User: A proline sits between a phenylalanine and an aspartate in a loop of my target, a bacterial HEPN domain-containing protein. How does my nanobody meet it?

Target: MNKKVEPSVAEEWLKIARKDWQRIGRNLRAHDLEAGAFFLQQSLEKYLKAFLLSQEWKLRKIHELDALLDEALRHDPALEVFRDLCERVSGYYFAERYPPLGAFDLDPEDLREDLKAARSFVKTMFPDEKLGRS

Starting nanobody: QVQLVESGGGLVQAGGSLRLSCAASGSTSNISAMGWYRQAPGKQRELVAAIDRDGDLIYGDFVKGRFTISRGNAKNTVYLQMNSLSVEDTAVYYCAAKTLIGPILYQTYWGQGTQVTVSS

A model of the two together, with the target as the first chain:
Amino acid sequence: MNKKVEPSVAEEWLKIARKDWQRIGRNLRAHDLEAGAFFLQQSLEKYLKAFLLSQEWKLRKIHELDALLDEALRHDPALEVFRDLCERVSGYYFAERYPPLGAFDLDPEDLREDLKAARSFVKTMFPDEKLGRS
Amino acid sequence: QVQLVESGGGLVQAGGSLRLSCAASGSTSNISAMGWYRQAPGKQRELVAAIDRDGDLIYGDFVKGRFTISRGNAKNTVYLQMNSLSVEDTAVYYCAAKTLIGPILYQTYWGQGTQVTVSS
Repeated sequence: MNKKVEPSVAEEWLKIARKDWQRIGRNLRAHDLEAGAFFLQQSLEKYLKAFLLSQEWKLRKIHELDALLDEALRHDPALEVFRDLCERVSGYYFAERYPPLGAFDLDPEDLREDLKAARSFVKTMFPDEKLGRS
Repeated sequence: QVQLVESGGGLVQAGGSLRLSCAASGSTSNISAMGWYRQAPGKQRELVAAIDRDGDLIYGDFVKGRFTISRGNAKNTVYLQMNSLSVEDTAVYYCAAKTLIGPILYQTYWGQGTQVTVSS
């Protein structure tokens, strides 16, 4: 009698990180830079949580990517190269959630560069991850 | 188990070049990415460059275009071409291989390291 293999909590977080990743491209094609930036933050937060949960981390309510990065460095110090990315992208969460802060000037080229770095970040945590082009 | 053997380190003058090589052996079919890390005395080990199965590349910020990672024809060998070396590049350079050991869990195997020393 075959036993069904159930996905781990980490794998479930990975699935929702992928959904938010796809929303980045959808929103950029719709010329909605702010929504694209927001989903970039959401996707990276969930990828980081998936990585940490795969290392038996207990789930915590943390939205700041640099705080999650500090936890992840215990398992992969190579992730330190993404600190500037994490600091910038964390701001995208607050800008959308707090409209006075969301008045800052979002440059499409900066977002494009952040997305390129974000692909490298995800592939460092999950080398086999298949990320489509945006 | 994966074994990694580095070669190509040594002493070089500032502005010079070196090429590092790393060959993987053993159970290599689950290697998802290979790369180079470095550790200077009193510092944390840091990413220099990595290449994954799809050929996607990652470089540490300090590289600034001076180094190039590539894969050999046999796929189990990686190279690091290091140009415009400075004293700050002096470190032990380690080859690393990330292998898939669970659905989304990876284990890193390390080489013994090769010393790179850049003199002023």

Expert: All structures and changes in binding here are predicted, not measured. Numbering is sequential along each chain, not by an antibody scheme.

That proline, P127, touches binder S32, A33 and Y106. Binder D52 and D54 form salt bridges with target K123, while I104 in CDR3 rests against target A10, E11, L14, S54 and F126.

User: Is the D52F variant predicted to be the better binder?

Expert: Yes, predicted better, so it becomes the running best. This CDR2 position trades its salt bridge for a ring lying against target K123 and P127. Binder D56 now pairs with the lysine, which may compensate for the lost charge.

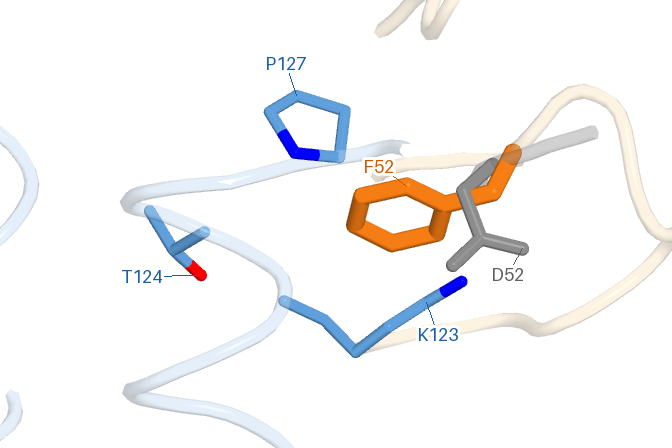
D52F beside target K123, T124 and P127, with the old side chain gray, the new one orange and target residues blue. Each close-up shows one of several predicted models, with close polar atoms joined by dashes; only those that persist from model to model count as bonds in the text.

User: How should G55H/I104V rank against the running best?

Expert: Level in predicted binding, so it is dropped. H55 in CDR2 only grazes target R133, and the shorter V104 keeps just target E11. New contacts, including a salt bridge from binder D61 to target K116, may offset that loss.

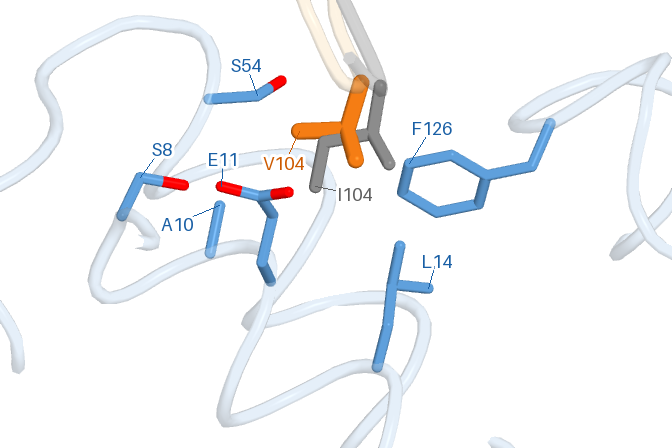
I104V near target A10, E11, L14, S54 and F126.

User: Does F52P/P103T reduce the binder's hold?

Expert: Yes, the predicted hold is reduced. P52 touches target K123 but not P127, and binder D56 loses its salt bridge. T103 in CDR3 gains a hydrogen bond to target E11. Neither mutation can be blamed separately.

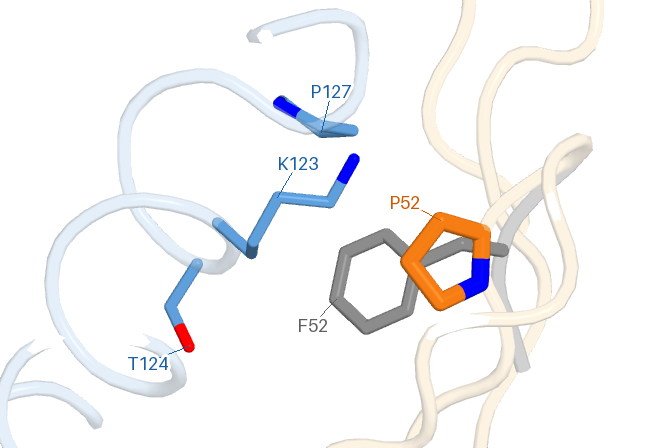
F52P beside target K123, T124 and P127.

User: Would I101V hurt how it sticks?

Expert: No real effect is expected. Neither side chain at this CDR3 position makes lasting contact with the target, and I101 stays.

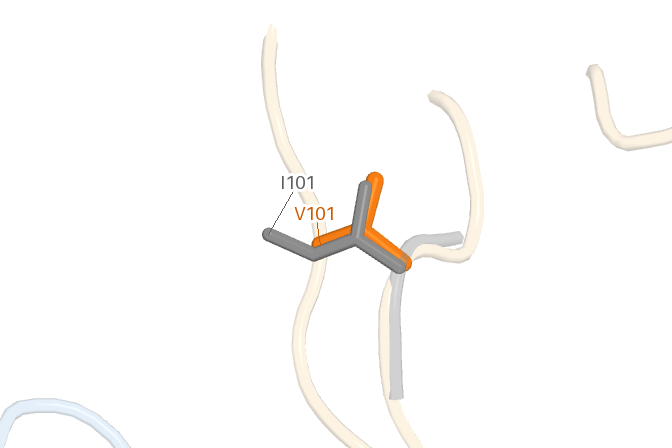
I101V, with no target residue near enough to draw.

User: Does S32R/Y106K bind less well than the running best?

Expert: Yes, far less well in the prediction. Beforehand, S32 in CDR1 and Y106 in CDR3 both touch target P127 and hydrogen-bond to D128. The variant cannot be placed reliably on the target, so there are no new contacts to explain the drop.

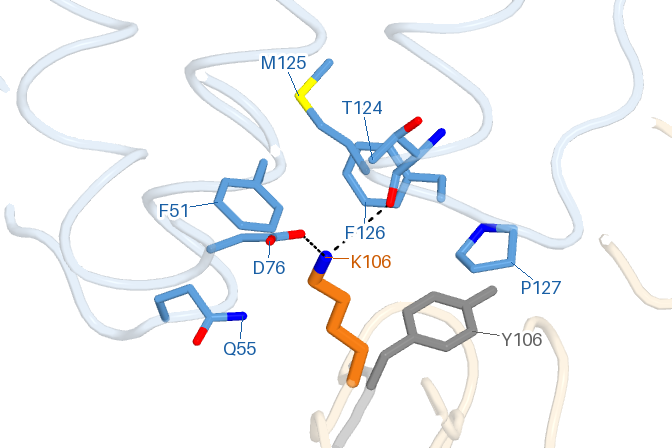
Y106K with target Q55, F126 and P127.

User: Would swapping to L105T/T108I improve our hit?

Expert: Yes, a predicted improvement, and both CDR3 mutations carry forward. T105 replaces leucine's packing against target S54 with a hydrogen bond to its backbone. I108 reaches target D76, where threonine had no stable contact. Binder W110 also meets target P77 and the Y106 backbone bonds to target Q55, though binder P103 slips off target E11.

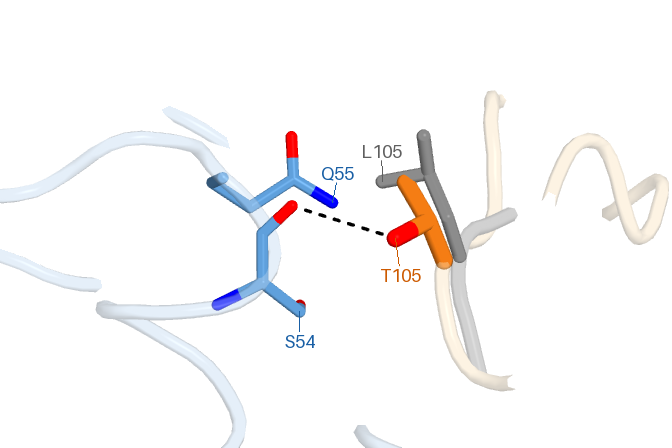
L105T beside target S54 and Q55.

User: Is S32R/I58L predicted to be the better binder?

Expert: Yes, predicted better, making it the running best. R32 turns serine's hydrogen bond with target D128 into a salt bridge, while binder R53 loses its own bridge there. In CDR2, position 58 shifts from target S120 to F82, a more hydrophobic partner. Either mutation could be responsible. Since R32 is tolerated here, the earlier large drop may owe more to Y106K.

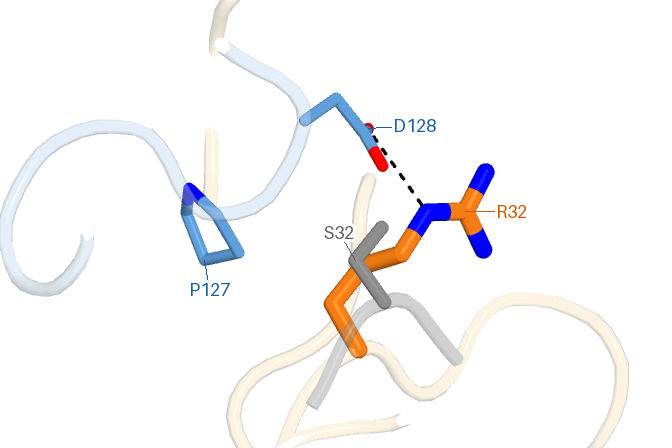
S32R beside target P127 and D128.

User: Where does L58I/Y106F rank?

Expert: Below the running best in predicted binding. I58 leaves target F82 for S120. F106 still lies along target F126, P127 and D128, but without the hydroxyl it loses the hydrogen bonds to D128. Either loss could matter.

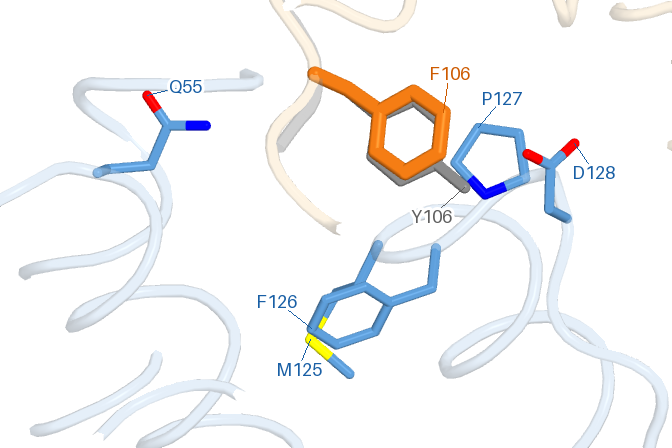
Y106F near target Q55, F126, P127 and D128.

User: Does D54Y/Y59L loosen the hold?

Expert: No, the modelled hold is about the same, and neither CDR2 mutation is kept. Y54 gives up a salt bridge to target K123, perhaps affordably because binder D56 supplies another. Position 59 only brushes target V81 either way.

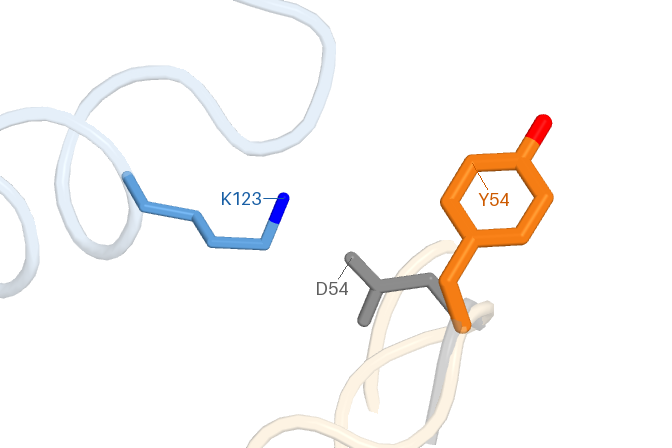
D54Y beside target K123.

User: Would D56T/I104L hurt binding?

Expert: Yes, it is predicted to hurt. Neutral T56 touches target K123 but cannot form the salt bridge. L104, branched differently from isoleucine, keeps target E11 and L14 but loses A10 and F126. The earlier valine variant sheds those contacts without a net penalty, which tentatively points to D56T.

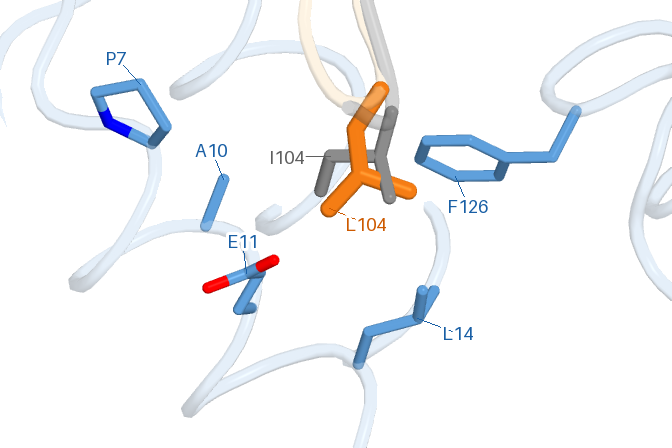
I104L near target A10, E11, L14 and F126.

User: Does Y59F/Y106E bind less well?

Expert: No, about as well by prediction, so the running best stands. F59 still only skims target V81. E106 keeps target P127 and the backbone bond to Q55, but loses F126 and the hydrogen bonds to D128, and brings a like charge near that aspartate. Binder L58 and I104 gain contacts with target V81 and S54, yet the contacts do not really explain this tolerance.

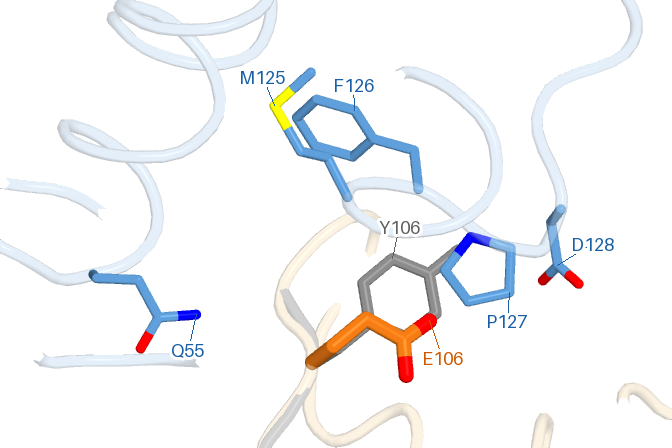
Y106E near target Q55, F126, P127 and D128.

User: Would switching to R32S/I108T be an improvement?

Expert: No, a predicted setback. S32 offers target D128 a hydrogen bond in place of a salt bridge. T108 lets go of target D76, and binder Y37 loses target P77.

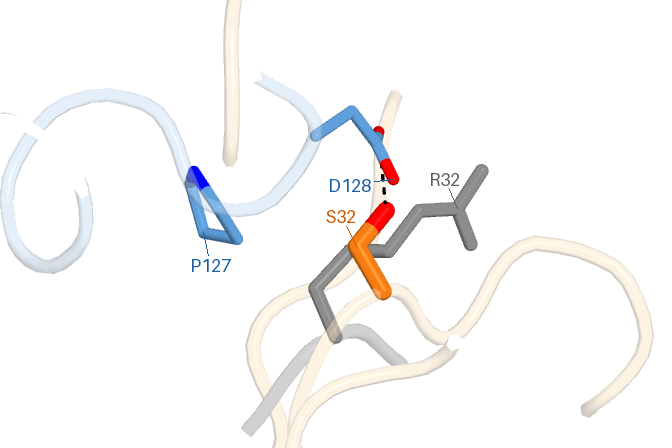
R32S beside target P127 and D128.

User: Is T105E predicted to bind better?

Expert: No, predicted comparable, so T105 stays. In the current running best, threonine only grazes target S54 and Q55. The longer glutamate rests against S54, while binder F52 loses target P127.

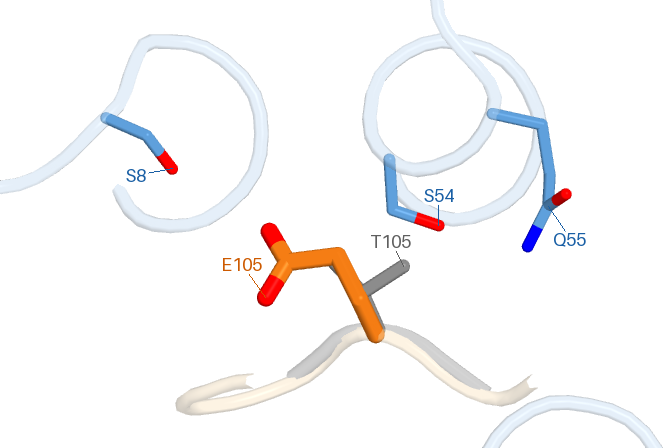
T105E near target S8, S54 and Q55.

User: How does F52P/P103T rank against the present running best?

Expert: Level in predicted binding this time, and it is not adopted. P52 loses the ring's contacts with target K123, T124 and P127, and binder D54 and D56 lose their salt bridges. T103 settles against target E11 and L58 against target V81. These contacts leave it unclear why the pair now costs less.

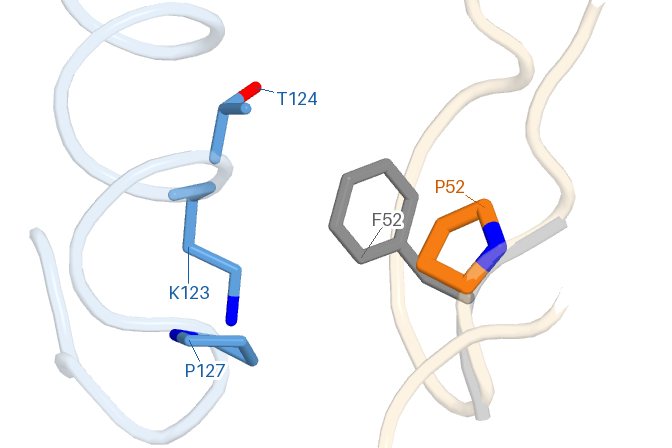
F52P near target K123, T124 and P127.

User: Does I108T alone reduce the hold?

Expert: Yes, the computed hold is weaker. The smaller threonine scarcely reaches target D76, and binder Y37, in the framework, loses its hydrogen bond to D76 and its packing against P77. Isoleucine's bulk may therefore support the whole patch.

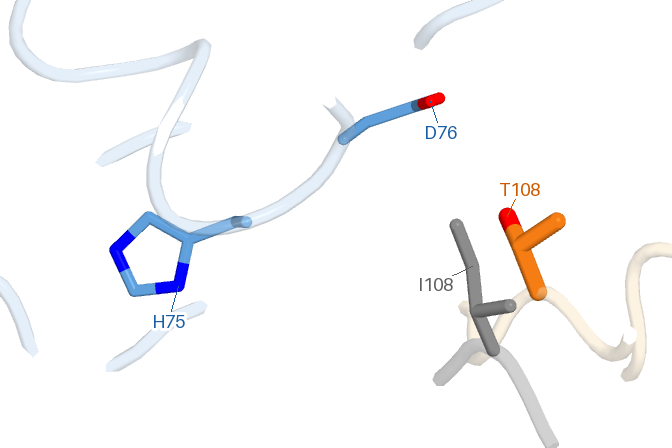
I108T beside target H75 and D76.

User: Would F52D hurt?

Expert: No real effect is predicted, and F52 stays. Aspartate exchanges packing against target K123, T124 and P127 for a salt bridge with K123. The ring's earlier advantage seems to depend on the rest of the binder.

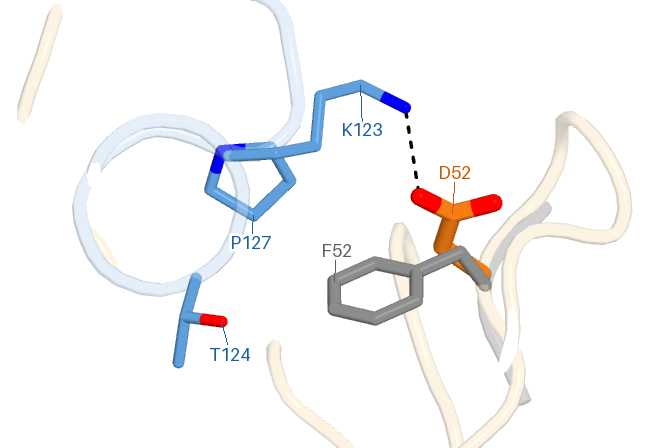
F52D beside target K123, T124 and P127.

User: Which design is best overall?

Expert: S32R/D52F/I58L/L105T/T108I, which has a confidently modelled interface and is predicted to bind far better than the start.

Final nanobody: QVQLVESGGGLVQAGGSLRLSCAASGSTSNIRAMGWYRQAPGKQRELVAAIFRDGDLLYGDFVKGRFTISRGNAKNTVYLQMNSLSVEDTAVYYCAAKTLIGPITYQIYWGQGTQVTVSS

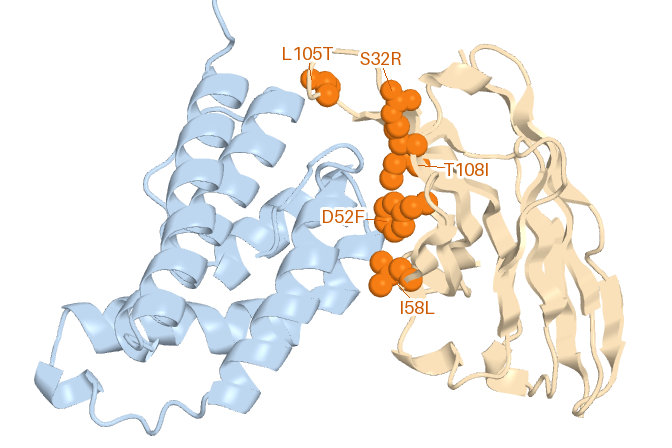
The final complex, with the target pale blue, the binder pale orange and side chains that differ from the start as orange spheres.

User: What does this target want from a binder?

Expert: The predictions most clearly favor isoleucine over threonine at binder position 108, where it joins Y37 and W110 on target D76 and P77. From paired mutations, they also favor arginine at 32 against target D128 and leucine at 58 against target F82.

Around target K123, they lean toward aspartate at binder 56, while the charge at 54 looks dispensable and phenylalanine at 52 helps only in some settings. Binder I104 and Y106 make broad contacts, both including target F126, though variants carrying V104 or E106 are predicted to hold level.

They argue against I108T, L58I/Y106F and D56T/I104L, suggest caution with F52P/P103T, and most strongly disfavor lysine at 106 together with arginine at 32.